# A minibinder against a staphylococcal type I site-specific deoxyribonuclease

The surface that this binder covered on its target, a type I site-specific deoxyribonuclease from Staphylococcus, was assembled from strands, helices and loops. The strands supplied mostly hydrophobic side chains, while the helices and loops mixed aromatic rings with polar and charged groups.

Target sequence: MVYQSEFALETEMMEQLKSNGYETVTIRDEQQLLDNFRSILNERHADKLNGHPLTDKEFQRLLTMINGKGIFESARILRDKMSLKRDDESEVYLSFWDTRNWCQNKFQITNQVSVDDTYKARYDVTILINGLPLVQIELKRRGIDINETFNQVMRYRKQNYTGLFHYIQLFIICKYQNNHLYSFEVV

The binder, a helical protein of 65 residues, met this surface mainly through its second helix and its C-terminal tail.

Starting binder sequence: GESFYEVFEEMLKEFDGLSKPEQILALIKLVEIIYEYFEENSDEEEFEDYFDAIKSFLKKVKLVN

Predicted structure:
């Protein structure tokens, strides 16, 4: 199937994205993903948190509120502020993106290999927006299998997304030919 | 309707002034707004027509130069 060095092409894709304003980050497992998200959430809401970052209990409560949602409820959560009760019984309103002050968002990329201990992970690039995985980018050889791309996206939504990856909103295919990146296409 | 068109055009105006990463977030927001509008107010055929139009427009989005 893949006999070209997709690692070299993936590295070039990461460099092109970085040169266009994305910050690279290493995310090797779900705990690192959650730690990154928590850190960014605390940073973005520092004033509203009055200098007291979310406690482990508060963050776990937040995760319970946002995990396992269907596509429509996830979309609503992204658009709306979320009310979270703090350990001292006060409430804070958290946002997951900022479309009034676009520069306040943190844009990261990671070429995390999502490891299932049973299977070799695919080489993928994930765009994290404010610590949430919202965009998945995959390398595909130009012209190799159009139906395979569609079927792969449908499988990802049904069976392979866990935790925060349920929030993926866009799939982008980065096509290559002759060891050169060719195009980026949204599915 | 009219509300949908006005929202769509406003997002397009903001789109050109954004950085490449910000354009991706704007695209995600636009898709979510459109999806909500049509899921609540449109039959399946009208939804597909608008979605197809938006997909052709969204192909103009470039992650990189």

All structures and binding outcomes here were predicted by computation, and none was measured. In each round a script mutated the best design so far, called the reference. Mutations always refer to the binder.

## Round 1: F15Y

Binder Phe15, in the first helix, had no steady contact with the target. Once F15Y was made, the predicted interaction was preserved, and the starting design remained the reference. Tyr15 also lacked a steady partner, so its added hydroxyl probably had little to offer the interface.

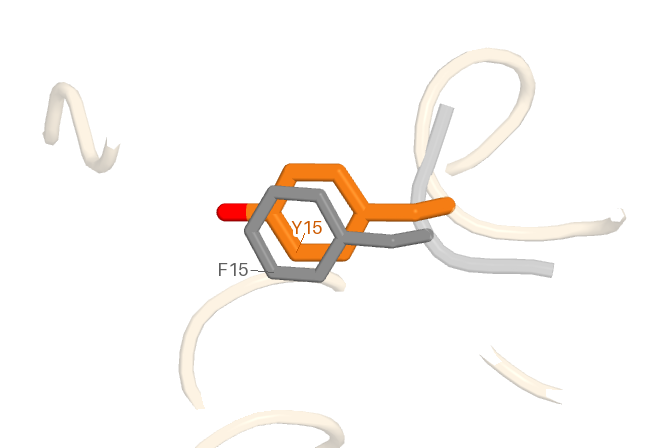
Close-up of F15Y, with the old side chain gray and the new one orange; target residues, blue in close-ups, are too distant to appear here. Throughout, dashed lines are the polar contacts of just the one model drawn; the description keeps to bonds found in a majority of the models.

## Round 2: K20F and Y35L

In the second helix, binder Lys20 lay against target Asn20, and binder Tyr35 against target Phe72. There was reason to expect that K20F with Y35L made binding neither stronger nor weaker, and the pair was not kept. Phe20 retained the asparagine contact, while Leu35 reached target Ile71, Phe72 and Ala75. Touching more residues brought no evident advantage.

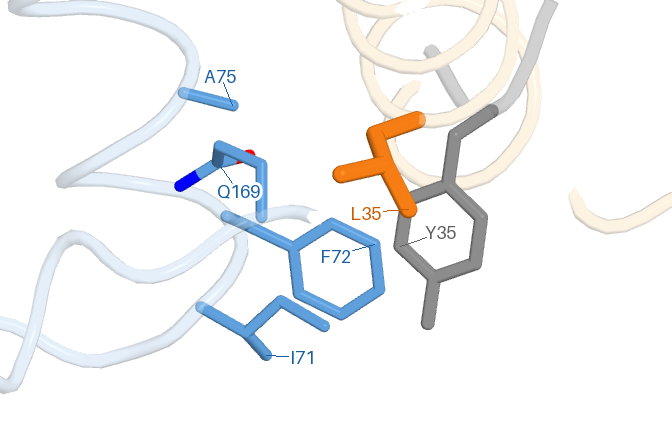
Y35L with target Ile71, Phe72, Ala75 and Gln169.

## Round 3: E22Q

Binder Glu22, early in the second helix, rested on target Trp102 and Phe107. With E22Q, computed binding came out about equal to the reference, which stayed in place. Gln22 kept both contacts and formed a hydrogen bond to the backbone of target Trp102, suggesting that the negative charge was dispensable.

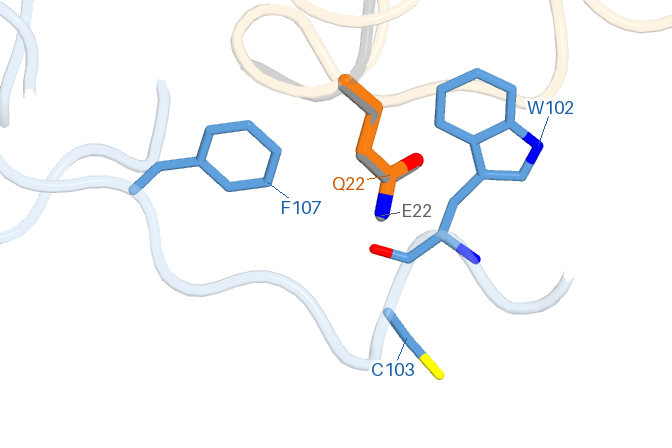
E22Q beside target Trp102, Cys103 and Phe107.

## Round 4: Y35K

Y35K replaced the binder ring that leaned on target Phe72 with a flexible, positively charged chain. The variant was compared with the reference, its predicted binding was judged equivalent, and it was set aside. Lys35 gave up the phenylalanine contact and hydrogen-bonded to target Gln169, plausibly an even trade.

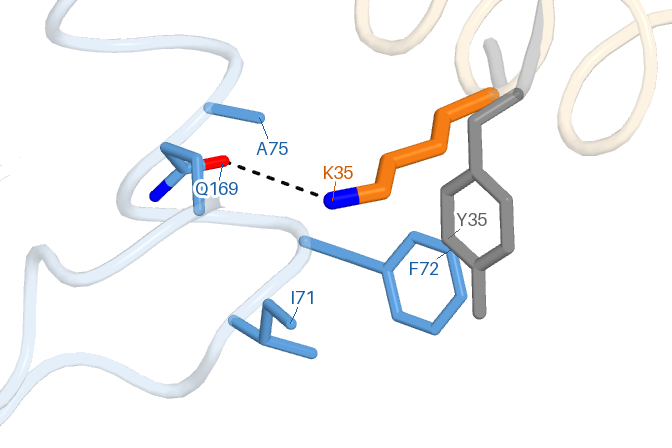
Y35K with target Ile71, Phe72, Ala75 and Gln169.

## Round 5: K20I, E22D and A26G

These mutations fell early in the second helix, where binder Lys20 touched target Asn20, binder Glu22 touched target Trp102 and Phe107, and binder Ala26 shared the tryptophan. The combined change was predicted to hurt binding severely and was discarded. The variant could not be placed reliably on the target. Aspartate and glycine both favor helices less than the residues they replaced, which may have unsettled this segment.

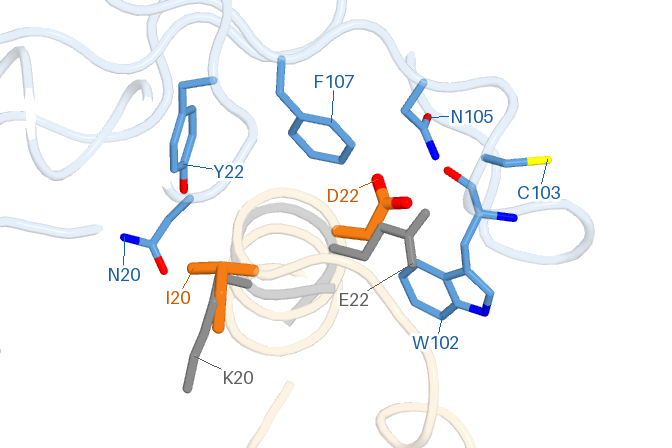
K20I and E22D laid onto the reference pose, near target Asn20, Tyr22, Trp102 and Phe107.

## Round 6: E32V

Binder Glu32, midway along the second helix, lay against target Ala75 and Gln169. Once E32V was made, the modelled interaction was strengthened, and the variant became the reference. Val32 kept both neighbors and added target Trp97, while binder Tyr35 gained target Ile71 and Ala75. A compact hydrocarbon probably suited this partly nonpolar site better than a carboxylate, which is costly to withdraw from water.

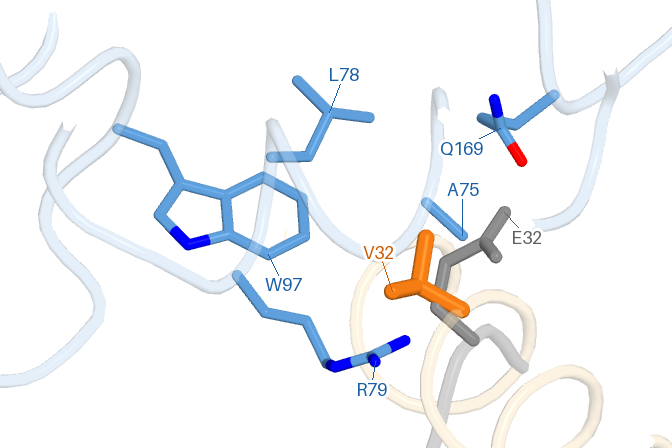
E32V among target Ala75, Leu78, Arg79, Trp97 and Gln169.

## Round 7: E14W, L25I and V64A

Binder Glu14, in the first helix, hydrogen-bonded to target Trp102. Binder Leu25, in the second, nestled among target residues including Trp97, Trp102, Phe107 and Ile129, and the tail's Val64 touched target Gln16, Leu17 and Phe184. There was reason to expect much weaker binding from E14W, L25I and V64A together, and they were dropped. No dependable bound arrangement emerged. Isoleucine, which branches nearer the backbone, may have fitted the leucine's site poorly, but its effect was not isolated.

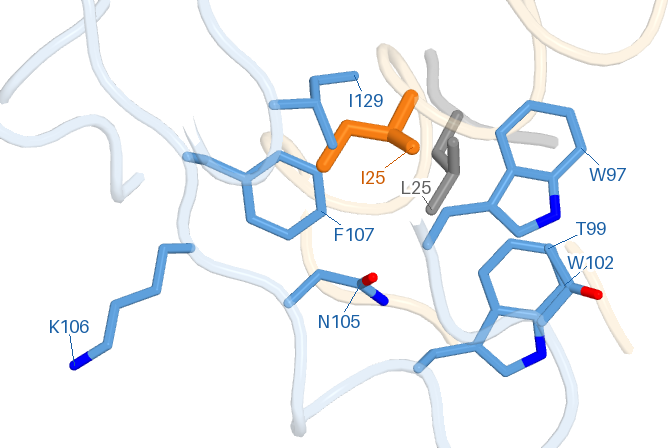
L25I laid onto the reference pose, among target Trp97, Trp102, Phe107 and Ile129.

## Round 8: L25A, A26G and I28K

Binder Leu25 and Ala26 both met target Trp102, and nearby binder Ile28 contacted target Trp97, Leu134, Gln169 and Leu170. With L25A, A26G and I28K, predicted binding came out far weaker than for the reference, which was retained. The variant's position on the target was uncertain. Trimming two nonpolar side chains while pointing a charge at a largely hydrophobic patch was a likely cause.

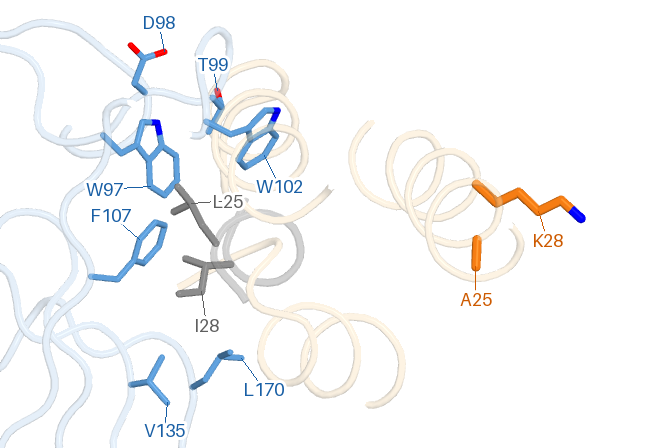
I28K and L25A laid onto the reference pose, with target Trp97, Trp102, Phe107, Val135 and Leu170.

## Round 9: Y35K and E36I

Binder Tyr35 now touched target Ile71, Phe72 and Ala75, and its helix neighbor Glu36 formed a salt bridge with target Arg79. Set against the reference, the variant carrying Y35K and E36I was judged better in predicted binding, and both mutations were carried forward.

Lys35 lay along target Ile71 and Phe72 and hydrogen-bonded to target Gln169. Ile36 exchanged the salt bridge for packing against target Ala75, Arg76 and Arg79, perhaps using the hydrocarbon stems of the arginines. Since Y35K alone had been neutral, E36I was the likelier contributor, although that earlier test preceded E32V.

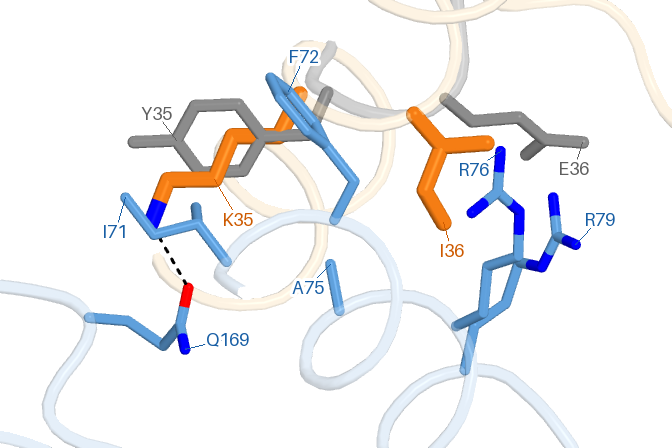
Y35K and E36I with target Ile71, Phe72, Ala75, Arg76, Arg79 and Gln169.

## Round 10: E22M, A26I and K29R

Binder Glu22 and Ala26 bordered target Trp102. One helical turn further on, binder Lys29 touched target Trp97 and hydrogen-bonded to target Thr99. The change to E22M, A26I and K29R hurt computed binding and was not adopted. All three new side chains reached target Trp102, but the hydrogen bond disappeared, and binder Leu18, Leu25 and Leu27 lost contact with target Trp102, Thr99 and Leu170, respectively. Extra bulk around the tryptophan may have shifted the helix.

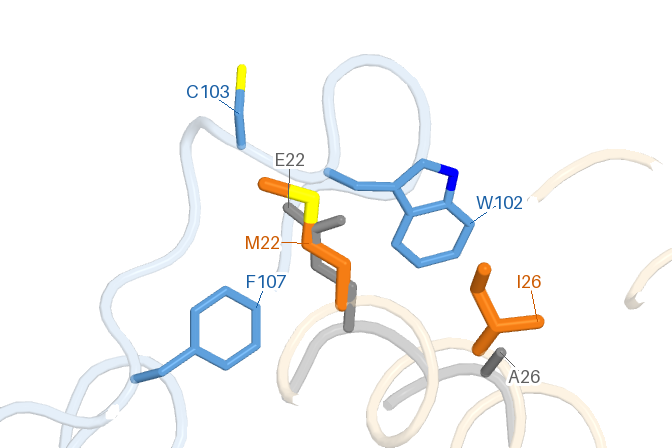
E22M and A26I beside target Trp102, Cys103 and Phe107.

## Round 11: I24M, K29L and V64G

Binder Ile24, in the second helix, only grazed target Tyr22, Val135 and Leu170. Binder Lys29 hydrogen-bonded to target Thr99, and binder Val64 covered target Gln16 and Leu17. Once I24M, K29L and V64G were made, the predicted interaction was undermined, so the reference stood. Met24 settled against target Ile127 and Val135, but Leu29 could not keep the hydrogen bond and Gly64 hardly met the target. A looser tail and lost contacts elsewhere, including binder Ile28 with target Leu170, may have outweighed the gains.

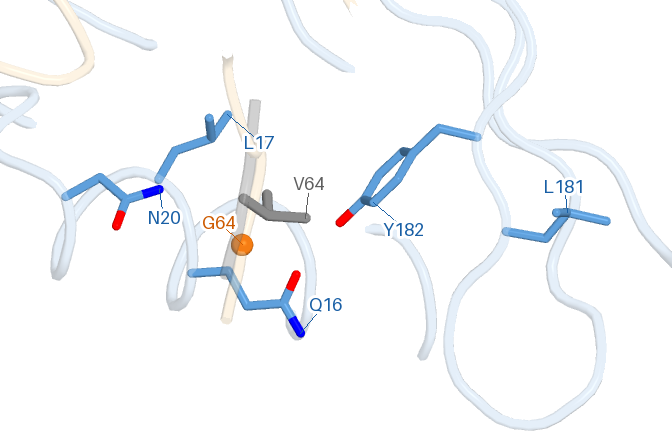
V64G near target Gln16, Leu17 and Asn20.

## Round 12: K29F, V32R and V61P

Binder Lys29 and Val32 both adjoined target Trp97, the valine also meeting target Ala75 and Gln169. Binder Val61, in the tail, had no steady partner. There was reason to expect that K29F, V32R and V61P made binding far weaker, and none was kept. The model gave no trustworthy placement. A large charged residue where valine had outperformed glutamate was one plausible cause, though proline could also have redirected the tail.

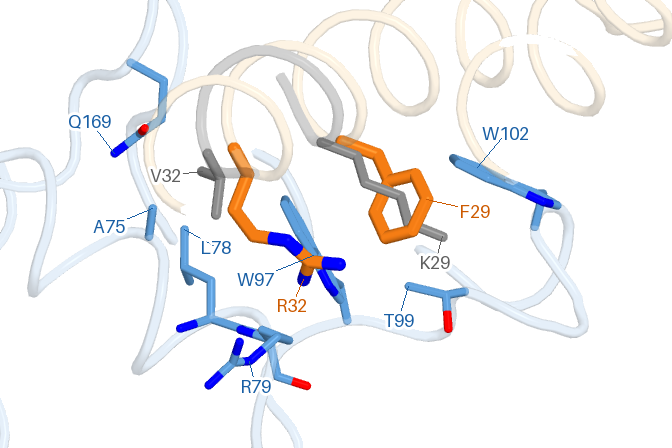
V32R and K29F with target Ala75, Arg79, Trp97, Thr99 and Gln169.

## Round 13: G1M

Gly1, at the binder's N-terminus, made no lasting contact with the target. With G1M, modelled binding came out level with the reference, which was unchanged. Met1 found no partner either, as might be expected away from the interface.

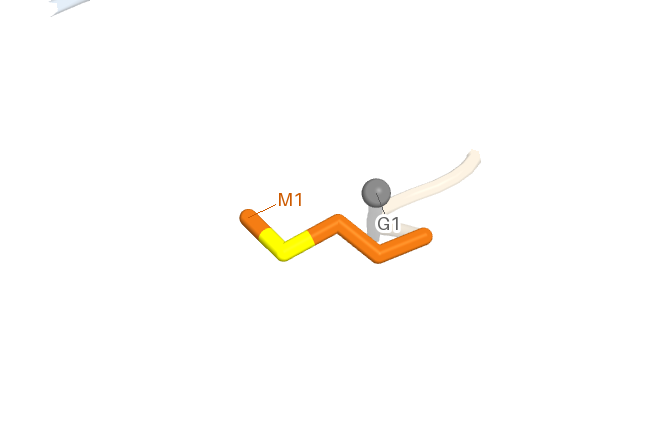
G1M, with no target residue near enough to be drawn.

## Round 14: L25S, I36M and L63T

Binder Leu25 occupied the aromatic site around target Trp97, Trp102 and Phe107, and binder Ile36 lay on target Ala75, Arg76 and Arg79. The tail's Leu63 contacted target Leu17, Ile137, Ile172 and Phe184. Weighed against the reference, the variant with L25S, I36M and L63T was judged far worse in predicted binding and was rejected. No convincing complex was obtained. Small polar residues in place of both leucines probably weakened two hydrophobic anchors at once.

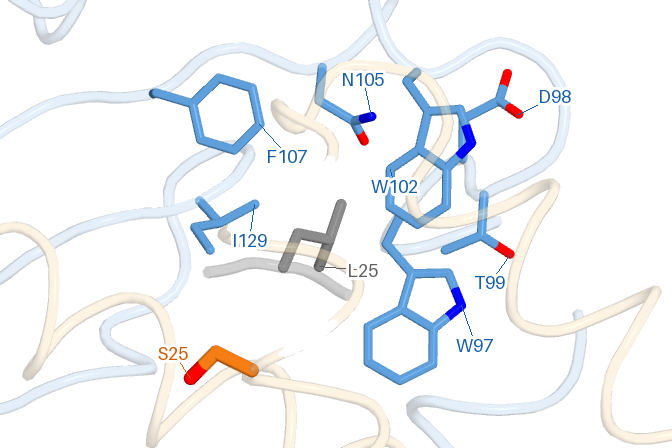
L25S laid onto the reference pose, among target Trp97, Trp102, Phe107 and Ile129.

## Round 15: K20I and K29Y

Binder Lys20 still touched target Asn20, and binder Lys29 lay on target Trp97 while hydrogen-bonding to target Thr99. The K20I and K29Y change was predicted to help binding, giving a new reference. Ile20 and Tyr29 kept the same neighbors without that hydrogen bond, and backbone hydrogen bonds in the tail rearranged. These contacts did not clearly explain the gain. Uncharged side chains may have been easier to bury, but neither mutation could be credited alone, and both positions had also carried uncharged residues in unsuccessful combinations.

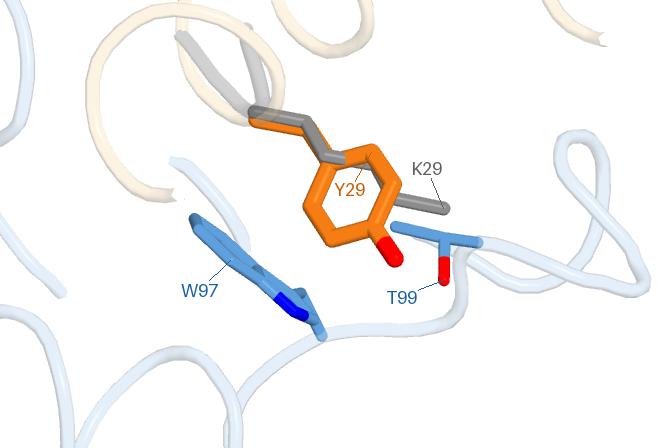
K29Y against target Trp97 and Thr99.

## Round 16: G1M, E39D and L58A

Binder Gly1 had no steady partner. Binder Glu39, late in the second helix, touched target Phe72, and binder Leu58, in the third, touched target Val186. Once G1M, E39D and L58A were made, the computed interaction was strengthened, and all three entered the reference.

Asp39 kept the phenylalanine contact and formed a salt bridge with target Arg76. Ala58 merely brushed target Phe184, Met1 stayed free, and binder Met11 gained target Trp102. G1M alone had been neutral, so the salt bridge was an attractive explanation, though a contribution from L58A remained possible.

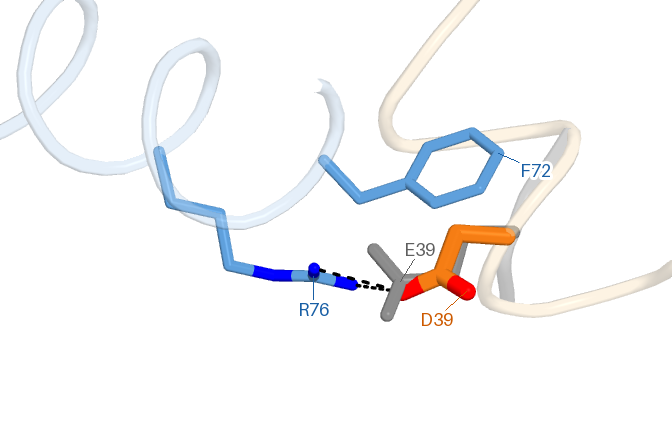
E39D with target Phe72 and Arg76.

## Round 17: E40D and K62L

Binder Glu40, near the end of the second helix, also paired with target Arg76, whereas the tail's Lys62 had no steady contact. With E40D and K62L, predicted binding came out far weaker, and the reference was retained. Asp40 preserved the salt bridge. Leu62 reached target Ile172, but binder Leu63 lost both that residue and target Ile137, and binder Leu27 lost target Leu170. The new leucine may have displaced its neighbor, although the contacts only partly explained so large a decline.

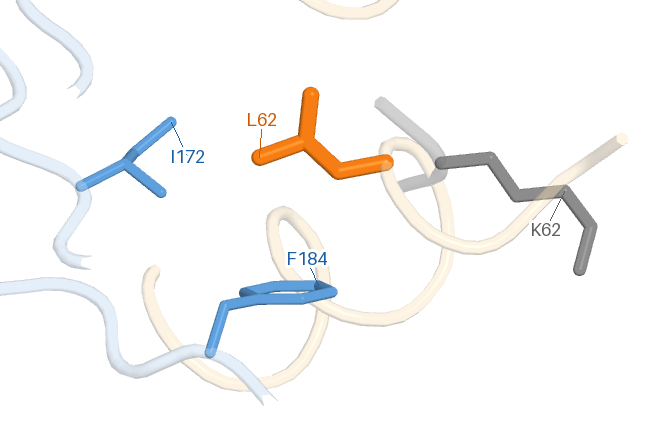
K62L beside target Ile172 and Phe184.

## Round 18: L25Y and D39Q

Binder Leu25 sat among target Trp97, Trp102, Asn105, Phe107 and Ile129, while binder Asp39 touched target Phe72 and paired with target Arg76. The variant with L25Y and D39Q was compared with the reference, judged worse in predicted binding, and dropped. Tyr25 stayed in the site but lost the asparagine, Gln39 reduced the salt bridge to a hydrogen bond, and binder Glu14 lost its hydrogen bond to target Trp102. Crowding by the ring, loss of the charge pair or both could have been responsible.

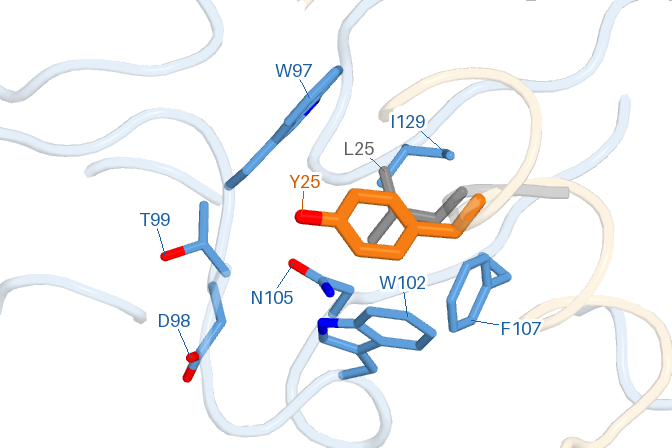
L25Y among target Trp97, Trp102, Asn105, Phe107 and Ile129.

## The final design

The best design overall came from round 16 and carried G1M, K20I, K29Y, E32V, Y35K, E36I, E39D and L58A. Its predicted binding was far better than that of the starting design, and its interface was modelled with confidence.

Final binder sequence: MESFYEVFEEMLKEFDGLSIPEQILALIYLVVIIKIYFDENSDEEEFEDYFDAIKSFAKKVKLVN

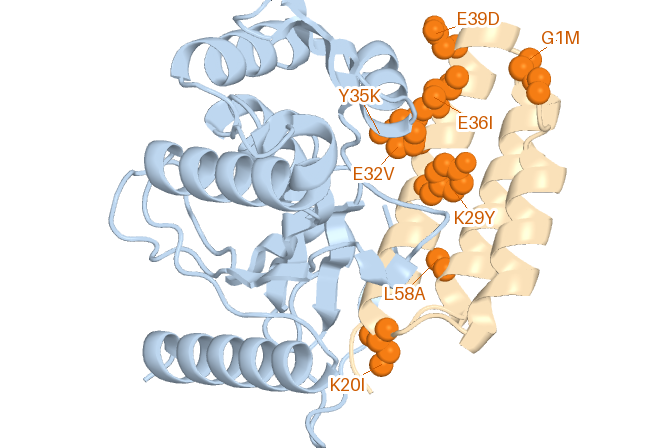
The whole final complex, with the target pale blue, the binder pale orange and the side chains that differ from the start as orange spheres.

## What this target wants from a binder

The predictions favored a helix with an aliphatic center: binder Leu25 among target Trp97, Trp102 and Phe107, and binder Ile28 against target Leu134, Val135 and Leu170. The tail supplied another apparent anchor, with binder Leu63 and Val64 around target Leu17. Every variant that altered these positions fared worse, although each carried other mutations too.

The clearest preference was for a small nonpolar residue, valine, at binder position 32. Evidence from combined mutations supported isoleucine at 36, isoleucine at 20 with tyrosine at 29, and aspartate at 39, which joined binder Glu40 in pairing with target Arg76. Binder position 35 tolerated tyrosine, leucine or lysine, position 22 accepted glutamine, and single mutations at 1 and 15 made little difference.

The predictions disfavored combinations that put charge at binder position 28 or 32, glycine at 26, added bulk around target Trp102, or disturbed the packing of the tail. New contacts often failed to improve predicted binding, particularly when established hydrophobic packing was lost alongside them.